# Binding an acidic helix of RusA with a nanobody

Covering a carboxylate strips away its water, a cost that a binder must repay with hydrogen bonds or an opposite charge. This problem arose on the endodeoxyribonuclease RusA from Roseobacteraceae, where an exposed helix mixed acidic and hydrophobic side chains. All structures and binding outcomes described here were predicted by computation, and none was measured.

Target sequence: MFECVFPLTFAVQGTPVSSKAKKSKQPWMDAVASAATEALPQHWMPTDAVLSLTIYDFPSDAPQGDVDNIIKRIQDAIKGVVCVDDRQITRVVAQRFLPEDYETKYELPDLVAEALVNDPPFVYICVTDTPWSEAR

Starting nanobody sequence: QVQLQESGGGLVQPGGSLRLSCAASGSIFSKNSMGWYRQTPGNQRELVATIGTSGRTYYADSLKGRFTISRENAENTVYLQMNSLKPEDTAIYYCKYLPVLGGSYGVAYWGQGTQVTVSS

The predicted pose of the binder on its target:
């Protein structure tokens, strides 16, 4: 019997490491991988399915660098954990939310709401196997 | 472990008010969120409001302006003031406690639930 895992959602505390940053990437990538593992069923075998990746970034103060610079390290971190190869990820959405954007304007997923009241910075990650789920 | 003691539910007429409270005891983490979810028969629990130890709050859109969440950190107690109650607010209200563990989010604890009934 095939267990339905997607959408796979999790939050990671901290500031995402930019692909252009000089500081070490490994602590961030370890945090992402650990959060993904905790959200997955026990004994999960990485999937070979076609995937969409959504990244919502919630910084605590003015972010350094462009929002798209946070994508690669997150993709690398879920490779070998969620999926076999990051080439399976055929759609990526990265969106940064500043405090004035999310405190008054949006109905948030429960996980985001809980992470938010425990204060930024954090990243919300959603992996789906439905390529059109967020298209208009 | 964490134990949650809920109180304050009951029967109220439309337009009335209730104040829910929930006290957490046991192995309390210094950083955490506490909040309220509600559930009607046949539906999933839905978030009503949550508040962190810093005092930051979140309210579900449908409830803004009628409900106020607050907390007393020294007593690890969260309150939900519910005003202008409507029949659609009838539900079992559950207290939730969520610890934050060294940069990660721990396992949530849930109260037993308290019934709120708004007479039709």
């Amino acid at each position: 019997m095939f267990e339905c895992v997607f959408p796979l959602t999790f939050a990671v505390q901290g500031t995402p490491v930019s692909s252009k940053a000089k500081k070490s990437k490994q602590p961030w990538m370890d945090a992402v991988a650990s959060a993904a593992t905790e959200a997955l069923p026990q004994h999960w075998m990485p999937t070979d399915a076609v995937l969409s990746l959504t990244i919502y970034d919630f910084p605590s103060d003015a972010p350094q660098g462009d929002v798209d610079n946070i994508i690669k390290r997150i993709q690398d971190a879920i490779k070998g954990v969620v999926c076999v190869d990051d080439r399976q990820i055929t759609r990526v959405v990265a969106q940064r939310f500043l405090p004035e954007d999310y405190e008054t304007k949006y109905e948030l997923p429960d996980l985001v709401a809980e992470a938010l009241v425990n204060d930024p910075p954090f990243v919300y990650i959603c992996v789906t196997d439905t390529p059109w789920s967020e298209a208009r | 472990q964490v134990q949650l003691q809920e109180s304050g539910g009951g029967l109220v007429q439309p337009g009335g008010s209730l104040r829910l409270s929930c006290a957490a005891s046991g192995s309390i983490f210094s950083k955490n969120s506490m909040g309220w979810y509600r559930q009607t028969p046949g539906n999933q629990r839905e978030l009503v409001a949550t508040i962190g130890t810093s005092g930051r709050t979140y309210y579900a859109d449908s409830l803004k302006g009628r409900f106020t969440i607050s907390r007393e950190n020294a007593e690890n107690t969260v309150y939900l003031q519910m005003n202008s109650l409507k029949p659609e607010d009838t539900a079992i209200y559950y207290c939730k406690y969520l610890p934050v563990l060294g940069g990660s989010y721990g396992v949530a604890y849930w109260g037993q639930g308290t019934q709120v009934t708004v007479s039709s």

Residues are numbered sequentially along each chain, without an antibody numbering scheme.

In the starting model, target E114 received hydrogen bonds from binder S33, Y37 and T50 and formed a salt bridge with binder K96. The nanobody's CDR1 loop met target N118, CDR2 reached target D119, and CDR3 touched the strand carrying target A11 and Q13. Each variant was built on, and compared with, the best design so far, called the working design. All replacements were in the binder.

## CDR1 and CDR2 along the helix

The T50D + R56S variant was predicted to bind far more weakly than the working design. Binder T50 had hydrogen-bonded to target E114, while binder R56 had formed salt bridges with target E103 and D119. No reliable pose emerged. Adding a carboxylate beside E114 and removing a positive charge were both plausible causes on this acidic surface.

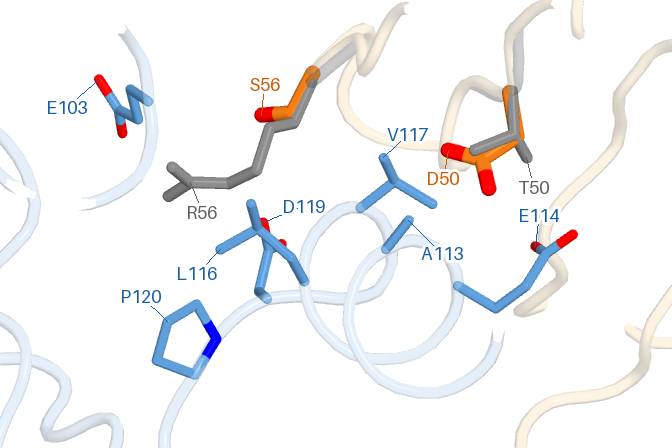
T50D + R56S overlaid on the earlier pose near target E103, E114 and D119, with old side chains gray, new ones orange and target residues blue. Dashes in these pictures mark polar contacts in a single prediction; the text goes by what most predictions agree on, which may be fewer bonds.

N32L + Y58V left the modelled hold on the target much looser. Binder N32 had only grazed target N118, whereas binder Y58 had rested against target L108 and A113 and hydrogen-bonded to the L108 backbone. Valine lacked both the ring and the hydroxyl, but with no dependable pose and two replacements, the cause remained open.

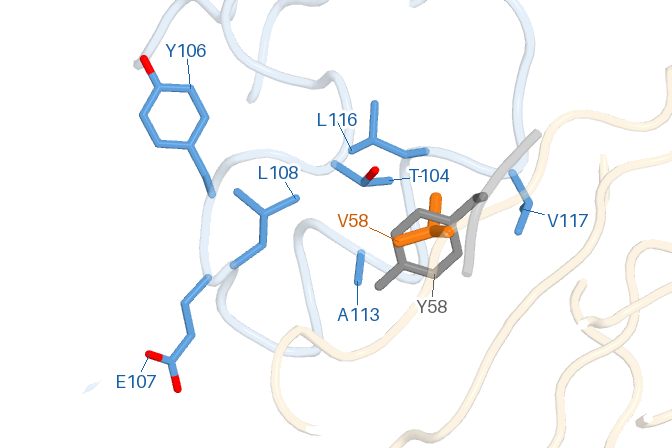
Y58V beside target L108, A113 and V117.

Judged against the working design, S33Y had a far looser predicted hold. The binder's small serine had hydrogen-bonded to target E114 and N118, and the variant could not be placed with confidence. A tyrosine ring was probably too large for a position so close to the helix.

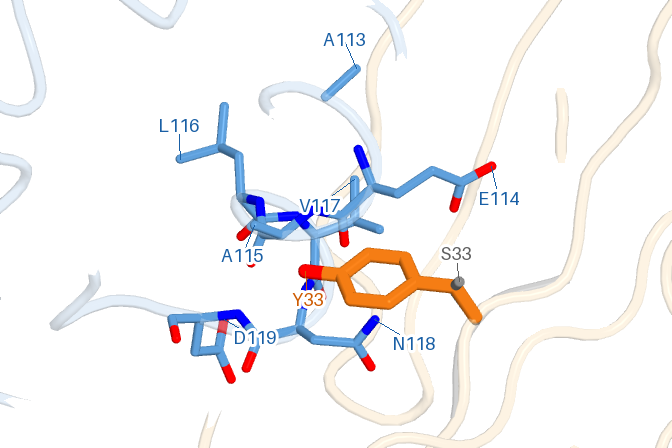
S33Y overlaid on the earlier pose near target E114, V117 and N118.

S33T + G103N and the working design were predicted to bind about equally well. Binder T33 kept a hydrogen bond to target N118, bonded to the E114 backbone and lay against E114 and V117. Binder N103 bonded backbone to backbone with target Q13, glycine's former partner, and touched target A31. Position 33 thus appeared to have room for an extra methyl group, but the pair brought no clear gain and was not kept.

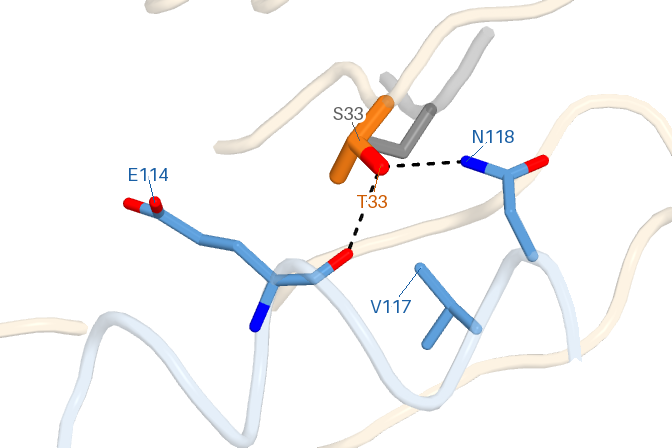
S33T among target E114, V117 and N118.

K31A + R56K loosened the computed hold. Alanine gave up binder K31's packing and hydrogen bond with target N118. Binder K56 preserved the salt bridge to target D119 but not the one to E103, and binder Y58 lost its bond to the target L108 backbone. Keeping a positive charge at 56 did not preserve the whole network, although either replacement could have caused the decline.

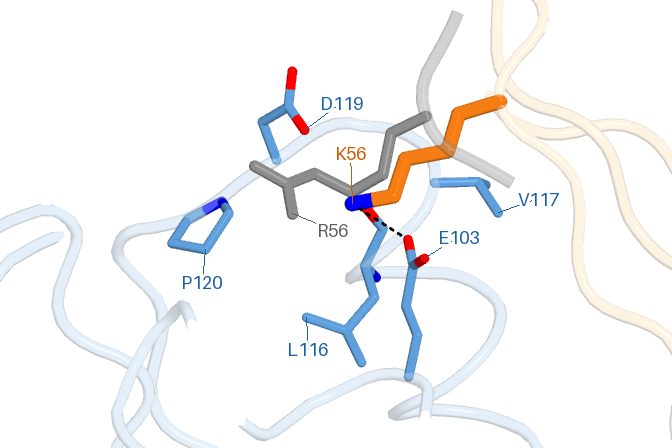
R56K near target E103, L116, V117 and D119.

With Y58T, the predicted grip was much looser than that of the working design, and no credible pose was found. This variant isolated binder position 58. Threonine retained a hydroxyl, but on a side chain probably too short to cover target L108 and A113 as the ring had.

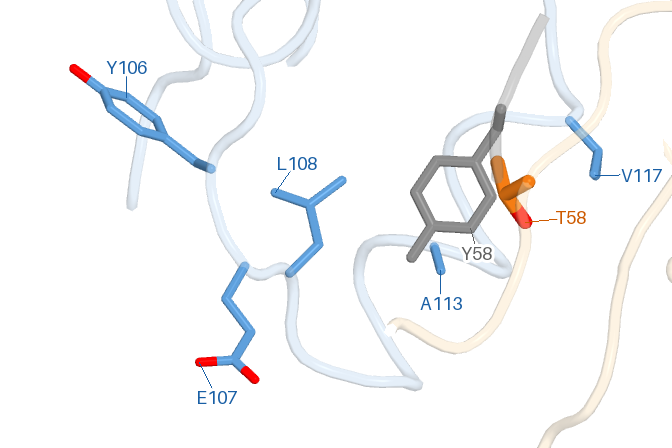
Y58T beside target L108 and A113.

The S33R + S54D variant was expected to bind far more weakly. The binder's serines had hydrogen-bonded to target E114 and N118 from position 33, and to target D119 from position 54. The model settled on no convincing arrangement. Arginine may have crowded the helix despite its complementary charge, and aspartate may have repelled D119.

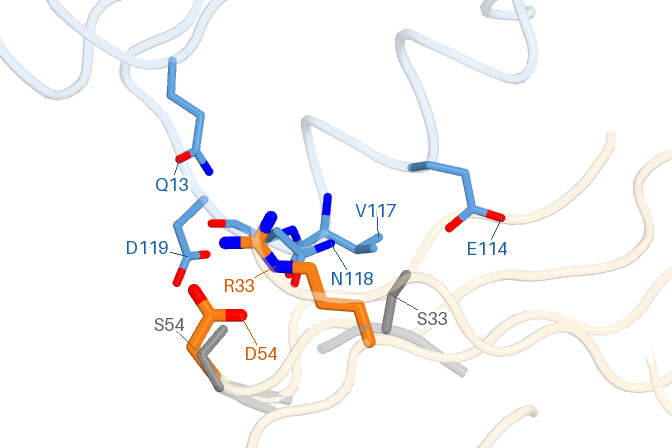
S33R + S54D overlaid on the earlier pose near target E114, N118 and D119.

## CDR3 and the flanks of the helix

Y105F left the predicted hold looser. The binder's tyrosine had lain against target A11, Q13 and A115, spanning strand and helix. Phenylalanine instead touched L111, E114 and A115, all on the helix. Removing the hydroxyl apparently let the ring shift away from the strand, a reminder that a conservative replacement can change a residue's partners.

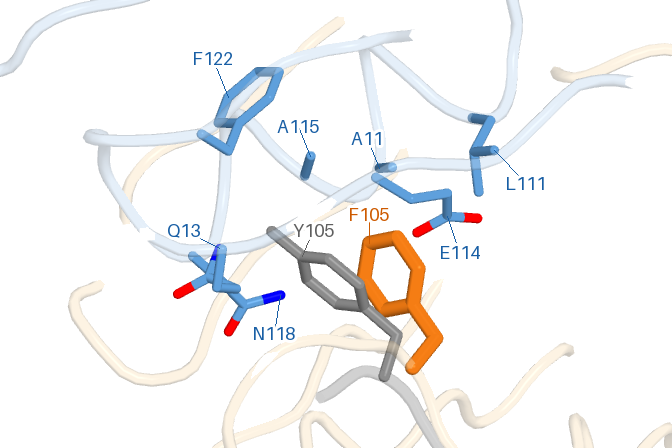
Y105F among target A11, Q13, L111, E114 and A115.

Against the working design, the modelled hold of S54Y was neither clearly firmer nor looser. Binder S54's hydrogen bond to target D119 disappeared, and tyrosine found no lasting partner. Elsewhere, binder T53 gained hydrogen bonding to target N118 and binder V100 met target Q13, while binder Y58 lost its bond to the target L108 backbone. These shifts may have balanced out, and the replacement was not kept.

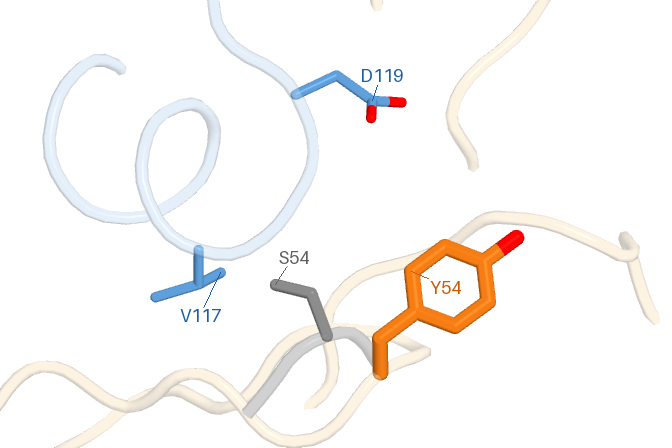
S54Y near target V117 and D119.

For Y58S, the prediction was much weaker binding, with no trustworthy pose. Like threonine, serine offered a hydroxyl without the ring that had covered target L108 and A113. This strengthened the inference that binder position 58 needed a broad packing surface.

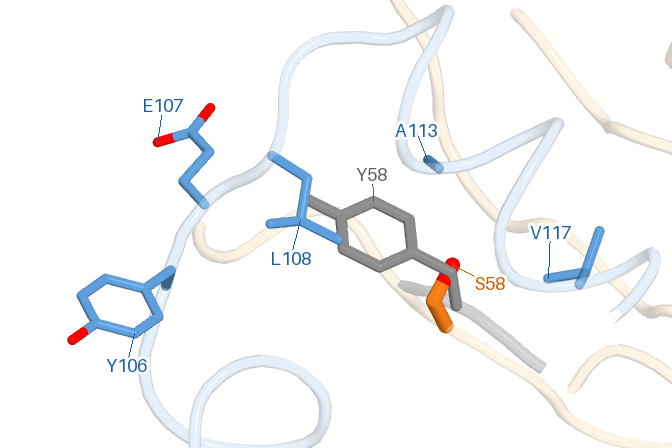
Y58S overlaid on the earlier pose near target L108 and A113.

K96A + S104Q greatly loosened the computed hold and left the pose uncertain. Alanine removed binder K96's salt bridge to target E114, plausibly leaving a covered carboxylate without its countercharge. Binder S104 had bonded to target Q13 through its backbone, which glutamine could in principle also do. The lysine was the likelier cause, although it was never replaced alone.

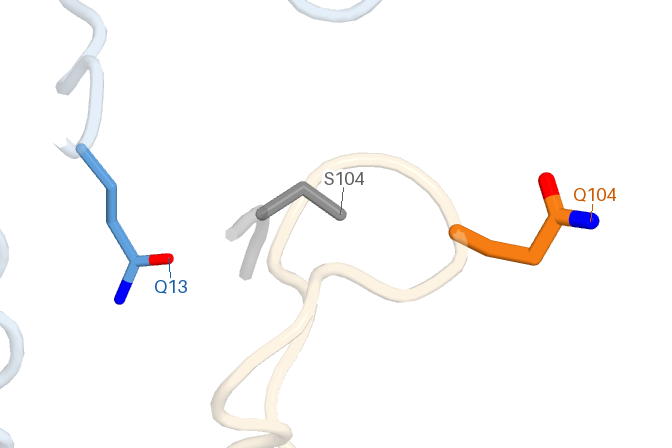
S104Q overlaid on the earlier pose near target Q13.

Compared with the working design, Y58R + G103R had a far looser predicted hold and no reliable placement. A flexible, charged arginine was probably a poor substitute for the binder's ring against target L108 and A113. The other arginine may have disturbed binder G103's backbone bond to target Q13. Added positive charge was evidently not sufficient, even near an acidic helix.

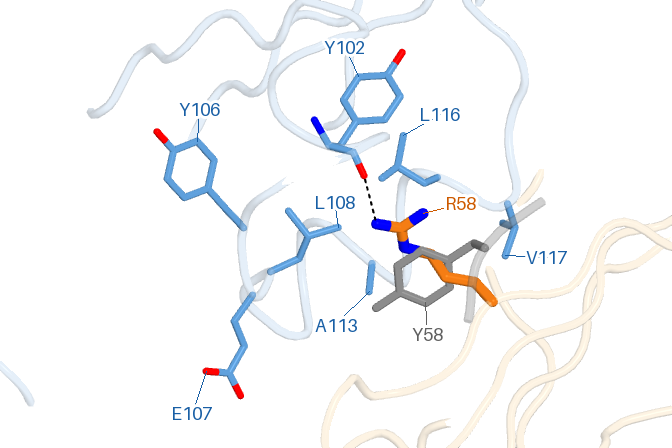
Y58R near target E107, L108 and A113.

The I51P + G103E variant was predicted to bind much more weakly, again without a well-defined pose. Binder I51 had hardly touched target V117, but proline removes a backbone NH and may have distorted the base of CDR2. Glutamate introduced charge where binder G103 had met target Q13. The two effects could not be separated.

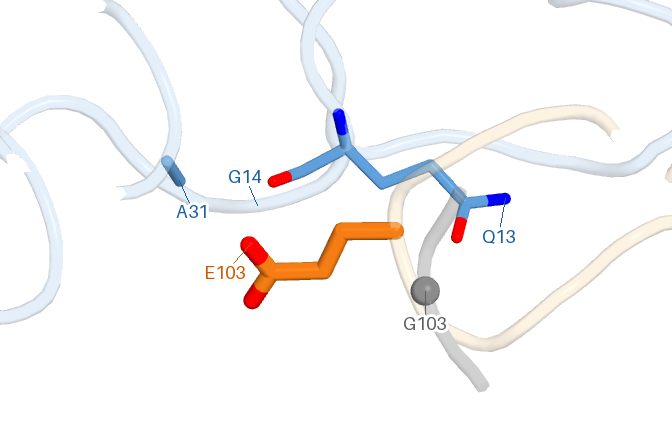
G103E overlaid on the earlier pose near target Q13, G14 and A31.

## The rim of the interface

S54R + Y58W tightened the predicted hold, and this variant became the working design. Binder R54 formed a salt bridge with target D119 in place of serine's hydrogen bond. Binder W58 lay against target A113 but gave up tyrosine's contacts with L108. Binder S104 also gained contact with target A35, while binder V100 left target N118. Charge pairing and a retained aromatic surface offered a reasonable explanation, but neither replacement could be credited alone.

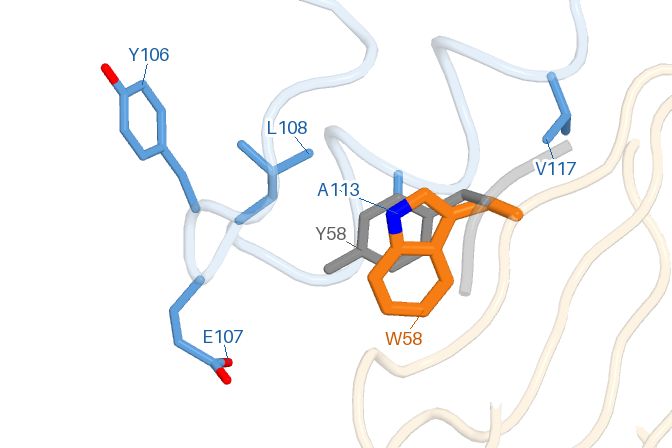
Y58W beside target L108, A113 and V117.

Judged against this new working design, N32S had a firmer modelled hold and was carried forward. Binder residue 32 now bonded to target N118 through its backbone, whether it was asparagine or serine. The new contact came from neighbouring binder S33, which packed against target E114. The smaller side chain may have let CDR1 settle closer, though the contacts gave only a partial explanation.

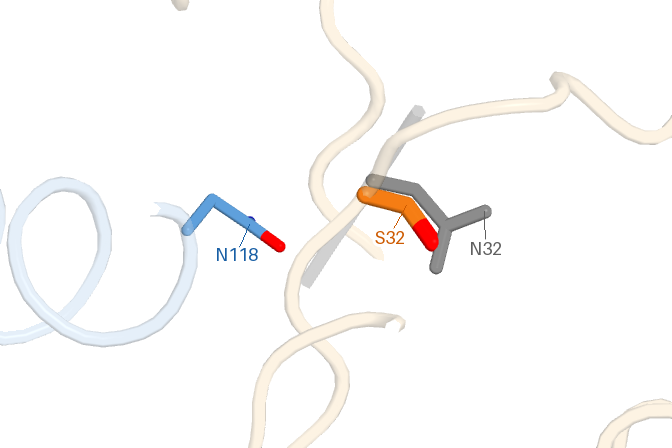
N32S beside target N118.

The G106A variant was predicted to bind more tightly than the working design and replaced it. The binder's glycine had made no persistent contact, whereas alanine rested against target E38 and A39 on another helix. Binder V107 also reached target E38, and binder L98 met target L111. The methyl group probably filled a small gap and may have steadied CDR3.

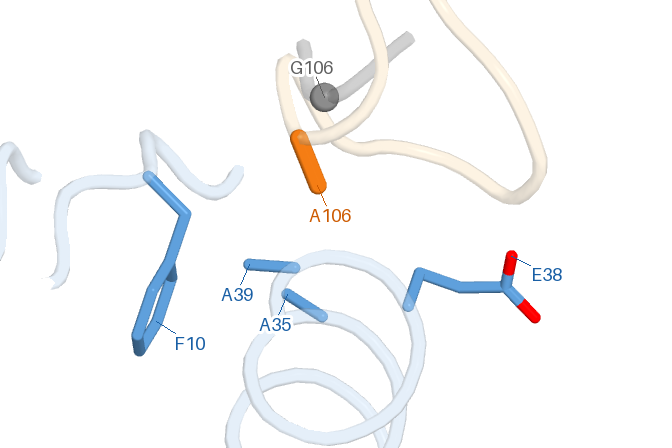
G106A near target A35, E38 and A39.

## The assembled interface

The best design overall carried N32S + S54R + Y58W + G106A. Its interface was modelled with confidence, and its predicted binding was far stronger than that of the starting nanobody.

Final nanobody sequence: QVQLQESGGGLVQPGGSLRLSCAASGSIFSKSSMGWYRQTPGNQRELVATIGTRGRTWYADSLKGRFTISRENAENTVYLQMNSLKPEDTAIYYCKYLPVLGGSYAVAYWGQGTQVTVSS

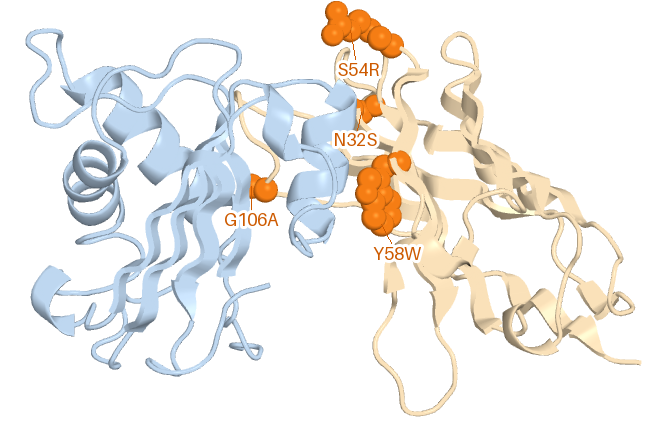
The final complex, with the target pale blue, the binder pale orange and the side chains that differ from the start shown as orange spheres.

## What the target wants from a binder

The predictions favored surrounding target E114 with complementary chemistry: a positive charge at binder 96, a hydrogen-bonding tyrosine at 37 and small polar residues at 33 and 50. Target D119 was matched by arginines at binder 54 and 56, while target N118 took hydrogen bonds from CDR1 and CDR2, with serine preferred at binder 32.

For packing, the models favored a large aromatic at binder 58 against target A113, tyrosine over phenylalanine at binder 105 beside target A11 and A115, and alanine over glycine at binder 106 against target E38 and A39.

They argued most directly against bulk at binder 33 and short side chains at 58. More tentatively, because the evidence came from paired replacements, they disfavored acids facing target E114 or D119, loss of the binder's lysine at 96, proline at 51 and long charged side chains at 103.